# Residue replacements in a nanobody against a phage GIY-YIG domain-containing protein

The target is a GIY-YIG domain-containing protein from an uncultured Caudovirales phage.

Target sequence: MKRKLAGIYKIEHSSGYYYIGMSVSIFERWQSHYTSIKINKHSSTEFMNLWNSTKPYEWTFSIIESISITEYKKVSQLKGKELEKGFRQLLLRTERNHMSQHSITWSLNKDKKYFS

Starting nanobody, numbered sequentially along the chain: QVQLQESGGGLVQAGGSLRLSCAASGRFADHLNMGWFRQAPGKEREFVTAINWDGDSTNYADSVKGRFTISRDNAKNTAYLQMNSLKPEDTAVYYCAGTFSPSYNSLADYDYWGQGTQVTVSS

Predicted starting complex, target first:
Amino acid sequence: MKRKLAGIYKIEHSSGYYYIGMSVSIFERWQSHYTSIKINKHSSTEFMNLWNSTKPYEWTFSIIESISITEYKKVSQLKGKELEKGFRQLLLRTERNHMSQHSITWSLNKDKKYFS
Amino acid sequence: QVQLQESGGGLVQAGGSLRLSCAASGRFADHLNMGWFRQAPGKEREFVTAINWDGDSTNYADSVKGRFTISRDNAKNTAYLQMNSLKPEDTAVYYCAGTFSPSYNSLADYDYWGQGTQVTVSS
């Protein structure tokens, strides 16, 4: 079984605009972003507008922080559904921490609650 | 890997107030649900109060409702127990506890424990 890469990622345009997200499987999430973009149905209107007016090679997808579910399982001692729920909550909190270190002015995220 | 350190215990007159602190450190400590328990001499350790990891859900034992308040400072990974209107029956060793479990309201839910801090309420 192939290892899924979990963590926090950034999608960044060369102009400085960015999108921050989290996933238990970052590469699958990036494929989902790309699919949503192709059918013009990404949930962020700001993201869609900038993407449609720019070239793909101007964009960078990168991992900000990877988080090991194996390490979390060891520390938390959680199993099964409790582990899955706890790990997703950990990713959400970590995402919020990264958002708080980034400018709201340049964010392409639909929900801007945690940006500074 | 998680460590908990209590502070703030001491001697206080009945009707007085005391504030306990519990600093959490270690891997993933900022995702820890935290609680306070207490144990009087000759009695079993009992639940006092708990707060979830992001601070928006709290629970209190009936015996302390309206007198005790739990809070947390997520920047410092520290939980606080403000104890007001103290009574001699509040005399106990107070333990800070932590868990990653979504269930955090009973003794059995907690995996991490501090060393305890003595609170003595004189009449």

Every structure and binding effect described here is computed rather than measured.

## 1. A29S

The first step replaces the binder's A29, a CDR1 residue with no steady target contact. In this model, A29S appears to leave binding no better or worse. Serine makes no steady contact either, which probably explains the neutral result. The starting nanobody remains the working design.

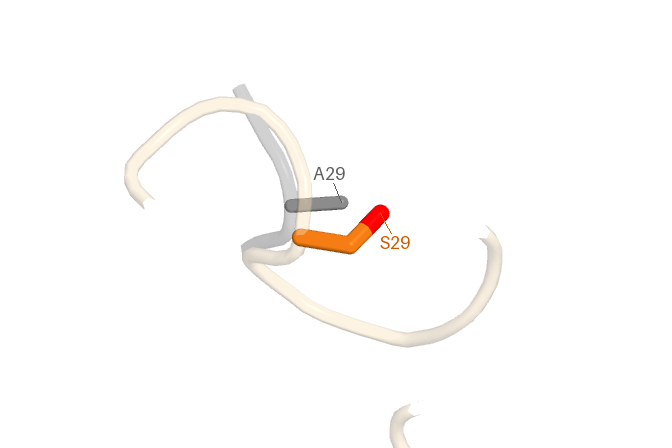
A29S, with the old side chain gray and the new one orange; target residues, blue in close-ups, are too distant to be drawn here. Throughout, dashed lines are the polar contacts of just the one model drawn; only those that persist from model to model count as bonds in the text.

## 2. W53Y/P102F

In the binder, W53 of CDR2 lies against target Q89 and R93 and hydrogen-bonds to R93 through its backbone, while P102 of CDR3 rests on target E82. The predicted call for W53Y/P102F is enhanced binding, and both replacements enter the working design.

F102 spreads across target E82, K85, G86 and Q89, whereas Y53 keeps only the packing against R93. Binder D54 gains a salt bridge to R93, binder N74 leaves that residue, and binder H31 loses its hydrogen bond to the target's G86 backbone. The phenyl ring's broader coverage is a plausible source of the gain, although neither replacement is tested alone.

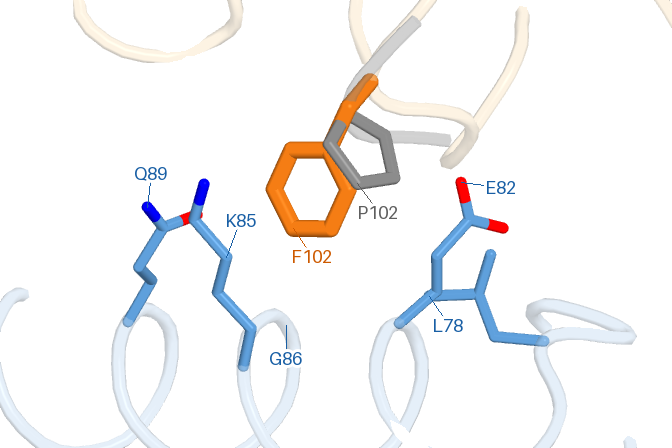
P102F beside target L78, E82, K85, G86 and Q89.

## 3. R27E/D30E/F102Y/D111K

Binder R27 forms a salt bridge with target E71 and touches V75, while binder D30 pairs with target R93. In CDR3, F102 covers its patch around target G86, and D111 has no steady partner. Modeling suggests that the four replacements greatly loosen binding relative to the working design, which is kept.

The variant cannot be placed reliably on the target. Repulsion between binder E27 and target E71 is one possible cause, but the effects cannot be separated.

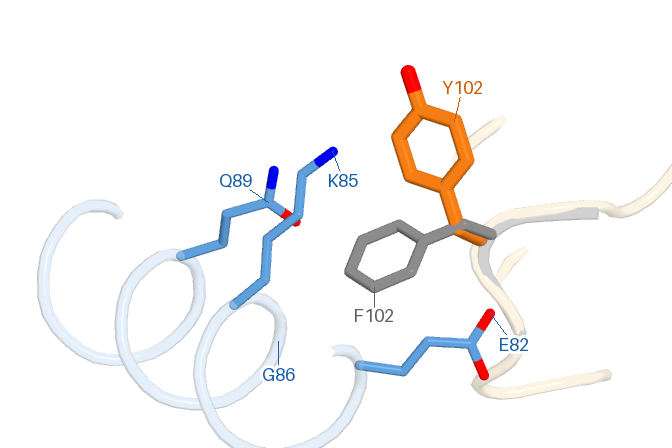
F102Y, overlaid on the earlier design's pose, with target E82, K85, G86 and Q89.

## 4. H31R

H31, in the binder's CDR1, sits against target Y72, Q89 and L90. From what the model says, H31R likely diminishes binding sharply, and it is dropped.

No dependable binding geometry emerges. Arginine may be too long for this site, and it would bring a positive charge near target R93.

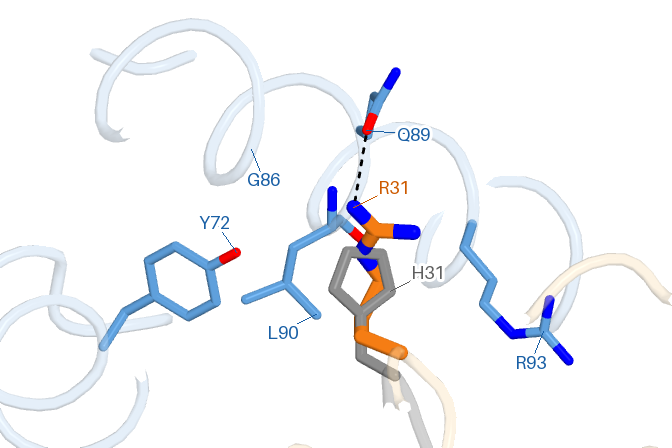
H31R among target Y72, G86, Q89, L90 and R93.

## 5. H31I/F102Q

This step replaces binder H31, which touches target Y72, Q89 and L90, together with binder F102, which covers target E82, K85, G86 and Q89. In this model, the pair appears to leave the nanobody worse at binding, so the working design stands.

I31 contacts target Y72, L90 and R93, while Q102 packs against K85 alone. Binder Y53 and F100 pick up target Q89 and L78, respectively. Those additions may fail to offset the lost aromatic surface at 102, though the branched isoleucine could also carry a cost.

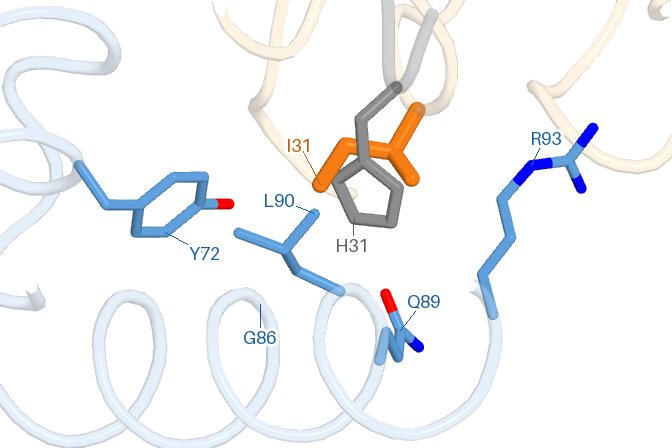
H31I with target Y72, G86, Q89, L90 and R93.

## 6. F28N

The binder's F28, in CDR1, nestles among target I67, E71, Y72, V75 and L90. The prediction for F28N is much reduced binding, and phenylalanine stays.

The model finds no convincing arrangement of the complex. A small, polar amide is probably a poor substitute for a ring that fills this largely hydrophobic patch.

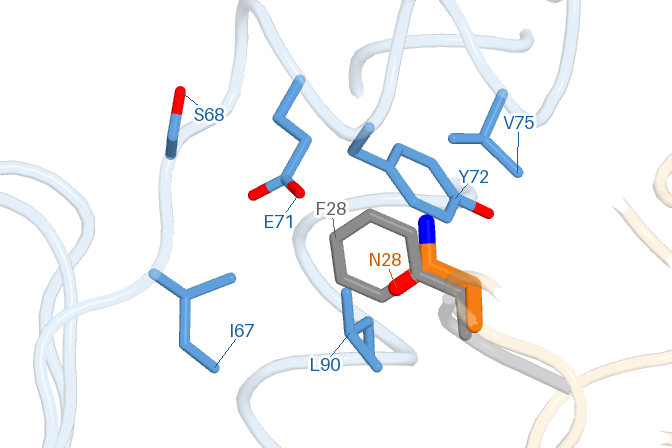
F28N, superimposed on the earlier design's pose, with target I67, S68, E71, Y72, V75 and L90.

## 7. F100H

F100, in the binder's CDR3, leans on target V75 and S76. The modeled complex suggests that F100H loosens binding compared with the working design, and it is not carried forward.

The variant's placement is uncertain. Histidine retains a flat ring but is smaller and more polar, which likely suits the surface around target V75 less well.

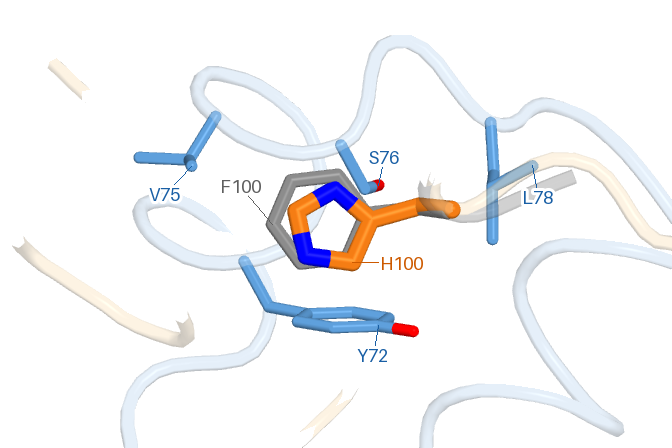
F100H near target Y72, V75, S76 and L78.

## 8. Y53W/F102D

Binder Y53 rests against target R93, and binder F102 spans target E82, K85, G86 and Q89. According to the model, Y53W/F102D likely diminishes binding by a wide margin, so neither replacement is kept.

No new contacts can be assigned with confidence. Since the starting design accommodates W53, suspicion falls on D102, which removes the ring and puts a negative charge beside target E82. The paired change does not prove this.

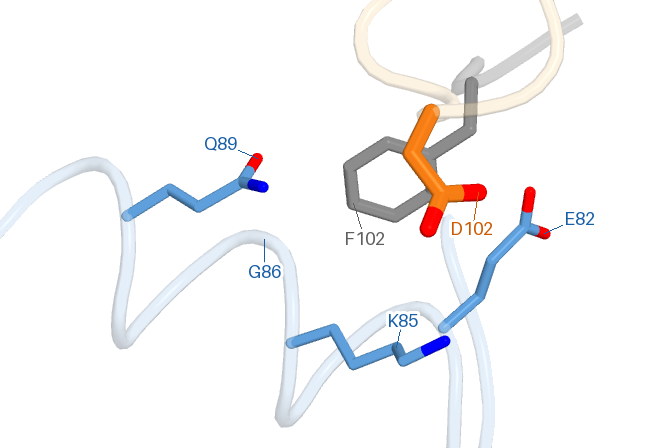
F102D with target E82, K85, G86 and Q89.

## 9. S101R

The binder's S101, in CDR3, only grazes target L78. In this model, S101R appears to make the nanobody better at binding, and it joins the working design.

R101 makes light contact with target L78 and E82. Its neighbors engage more fully: F100 now packs against L78, and the F102 backbone hydrogen-bonds to E82. A positive charge near this glutamate may help seat the loop.

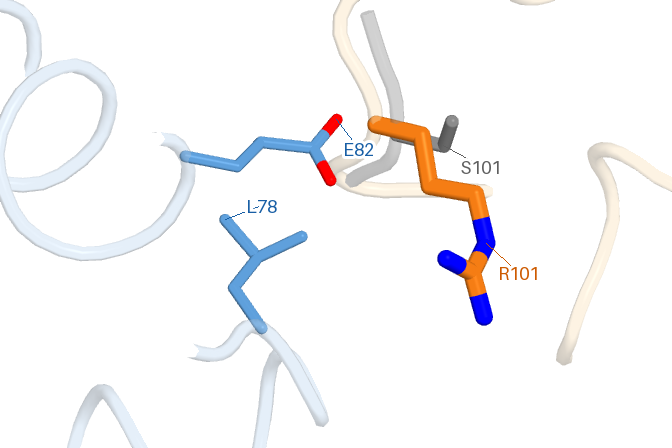
S101R next to target L78 and E82.

## 10. F28N

F28N returns, now alongside R101, with binder F28 still surrounded by target I67, E71, Y72, V75 and L90. The predicted call is a large reduction in binding, and the working design is unchanged.

As in step 6, the binder has no well-defined position. The added CDR3 contacts apparently cannot compensate for losing the CDR1 ring.

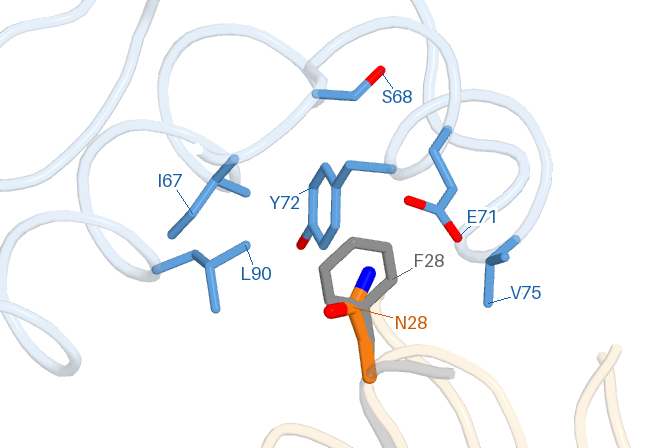
F28N, laid over the earlier design's pose, among target I67, S68, E71, Y72, V75 and L90.

## 11. F100I

Binder F100 now lies against target V75, S76 and L78. Modeling suggests that F100I loosens binding severely relative to the working design, so F100 is retained.

The complex is too uncertain to yield contacts. Taken with F100H, the result implies that neither hydrophobicity nor a ring is enough alone, and that the site prefers a broad, nonpolar aromatic face.

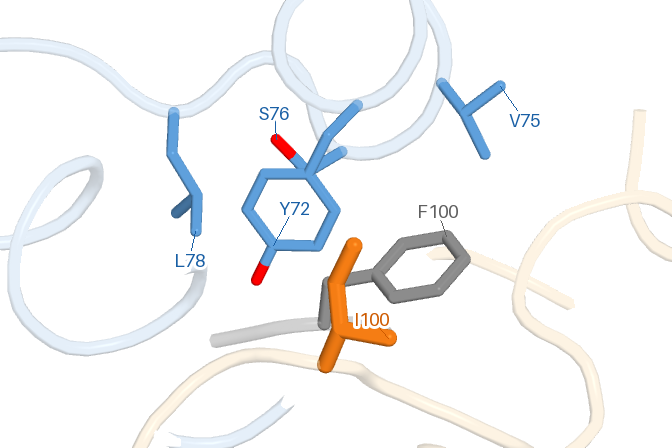
F100I beside target Y72, V75, S76 and L78.

## 12. F28H

Histidine takes the place of binder F28 in the patch formed by target I67, E71, Y72, V75 and L90. From what the model says, F28H likely diminishes binding greatly, and it is set aside.

Again no reliable pose is found. Both replacements tried here are smaller and more polar than phenylalanine, pointing to a need for nonpolar bulk.

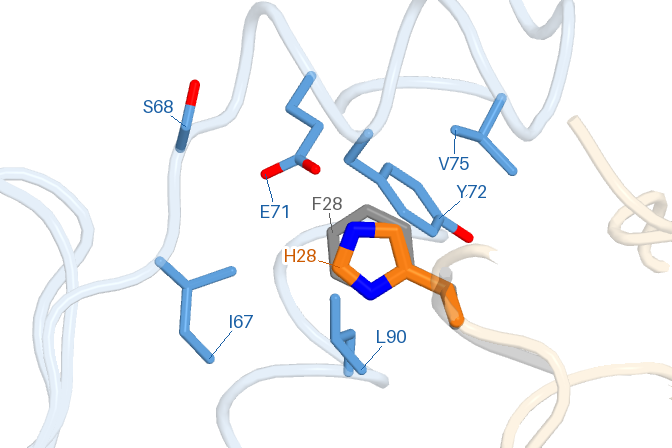
F28H, overlaid on the earlier design's pose, with target I67, S68, E71, Y72, V75 and L90.

## 13. H31G

This step removes the side chain of binder H31, which at this stage contacts target Y72, Q89, L90 and R93. In this model, H31G appears to improve binding, and it becomes part of the working design.

G31 merely brushes target R93, which also loses its hydrogen bond to the binder's D30 backbone and its salt bridge to binder D54. The contacts do not explain the gain. Glycine may relieve crowding or permit a more favorable loop shape, consistent with the poorer predictions for variants carrying arginine or isoleucine.

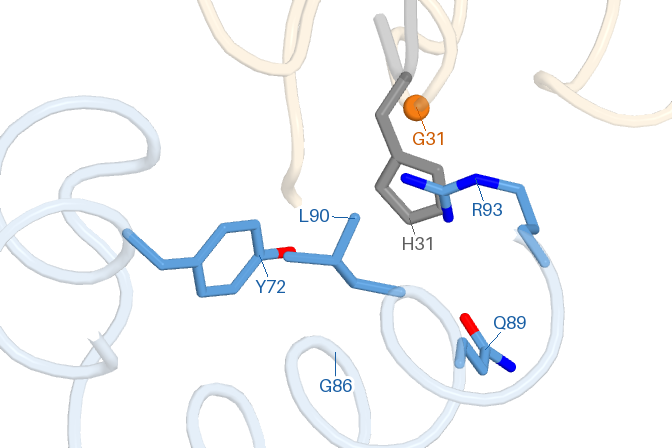
H31G near target Y72, G86, Q89, L90 and R93.

## 14. Y53W/R101P/F102D/D111N

Binder Y53 touches target R93, and binder R101 skims target Q77, L78 and E82. Also in CDR3, F102 covers target E82, K85, G86 and Q89, and D111 meets target Q77. The prediction for this combination is strongly reduced binding, and it is discarded.

W53 reaches target Q89, L92 and R93, P101 grazes L78 and E82, and N111 has no steady contact. D102 exchanges the ring's packing and the backbone hydrogen bond for a salt bridge to target K85. Binder D54 pairs with target R96, and binder D30 and N74 lie against R93, though D30 loses its salt bridge. The new pairings probably cannot replace F102, echoing step 8, and proline may also distort CDR3.

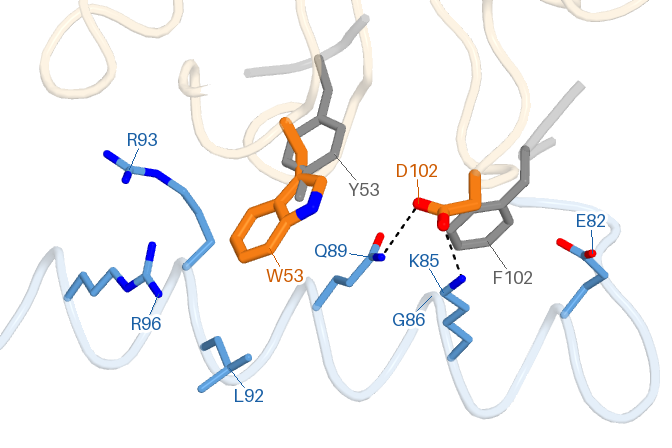
F102D and Y53W with target E82, K85, G86, Q89, L92, R93 and R96.

## 15. Y53M/F100V/F102K/S103K

These replacements affect binder Y53 at target R93, binder F100 at target V75, S76 and L78, and binder F102 at the patch around target G86. Binder S103 is in slight contact with target E82. Modeling suggests that the set loosens binding drastically, leaving the working design as it is.

No trustworthy pose results. Removing both of these CDR3 rings is a likely cause, although no replacement is isolated.

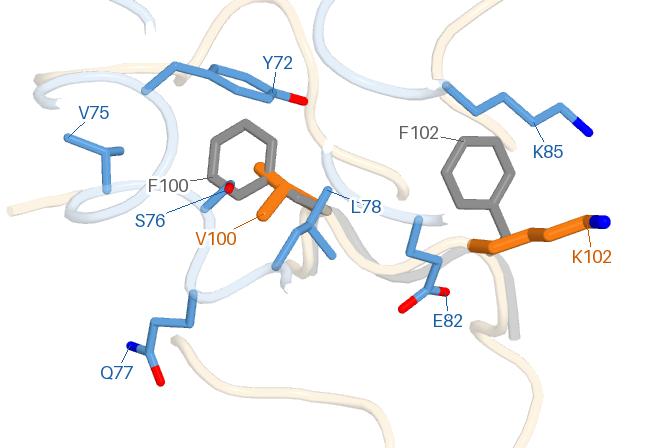
F100V and F102K, superimposed on the earlier design's pose, with target Y72, V75, S76, Q77, L78, E82 and K85.

## 16. N52S/Y53W/Y104F/D111N

The binder's N52 in CDR2 and Y104 in CDR3 have no steady partners, while its Y53 and D111 touch target R93 and Q77, respectively. According to the model, the combination likely enhances binding, and all four replacements enter the working design.

N111 adds a hydrogen bond to target Q77, W53 stays against R93, and S52 and F104 make no steady contact. Binder D30 and R101 gain packing against target R93 and E82, respectively. An amide, able to both donate and accept hydrogen bonds, may suit Q77. However, Y53W and D111N also occur in step 14, so any benefit seems to depend on context, and credit belongs to the set.

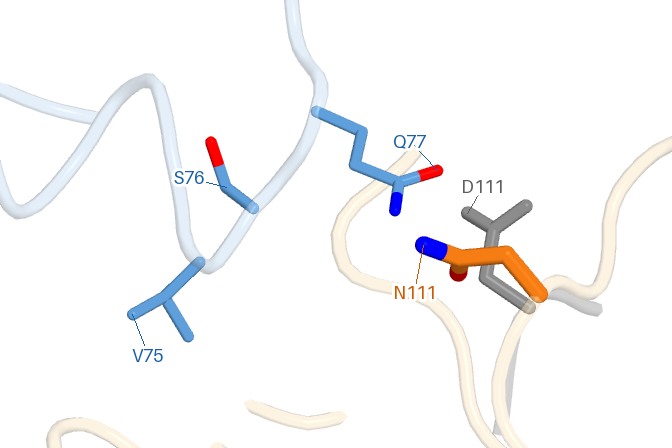
D111N beside target V75, S76 and Q77.

## The final design and what the target favors

The best design is that of step 16, carrying H31G/N52S/S101R/P102F/Y104F/D111N, with W53 restored. It is predicted to bind far better than the starting nanobody, through a confidently modeled interface.

Final sequence: QVQLQESGGGLVQAGGSLRLSCAASGRFADGLNMGWFRQAPGKEREFVTAISWDGDSTNYADSVKGRFTISRDNAKNTAYLQMNSLKPEDTAVYYCAGTFRFSFNSLADYNYWGQGTQVTVSS

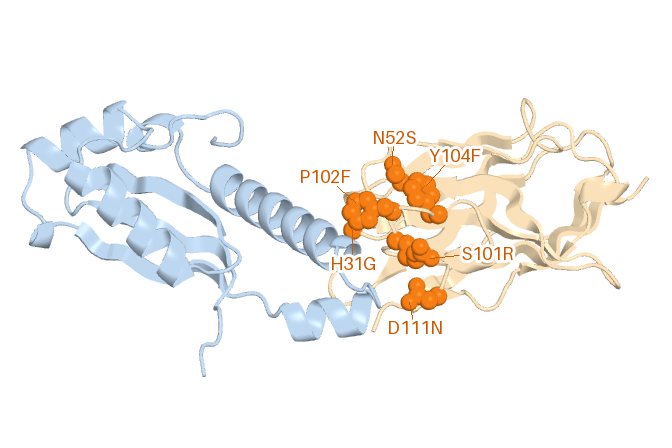
The whole final complex, with the target pale blue, the binder pale orange and side chains that differ from the start as orange spheres.

The predictions favor three phenylalanines on the binder. F28 occupies the patch of target E71, Y72, V75 and L90; F100 covers target V75, S76 and L78; and F102 lies along the target helix at E82, K85, G86 and Q89.

Around these rings, the favored design has complementary charges: binder R27, R101 and D30 form salt bridges with target E71, E82 and R93, respectively. Binder N111 hydrogen-bonds to target Q77, and binder Y112 to the backbone of target V75. Binder position 53 accommodates tryptophan or tyrosine against target R93, while position 31 does best with glycine among the residues tried.

The predictions argue against smaller or more polar residues at binder positions 28 and 100, and against arginine at 31. On the weaker evidence of combined replacements, they also disfavor polar or charged side chains at 102 and a reversed charge at 27.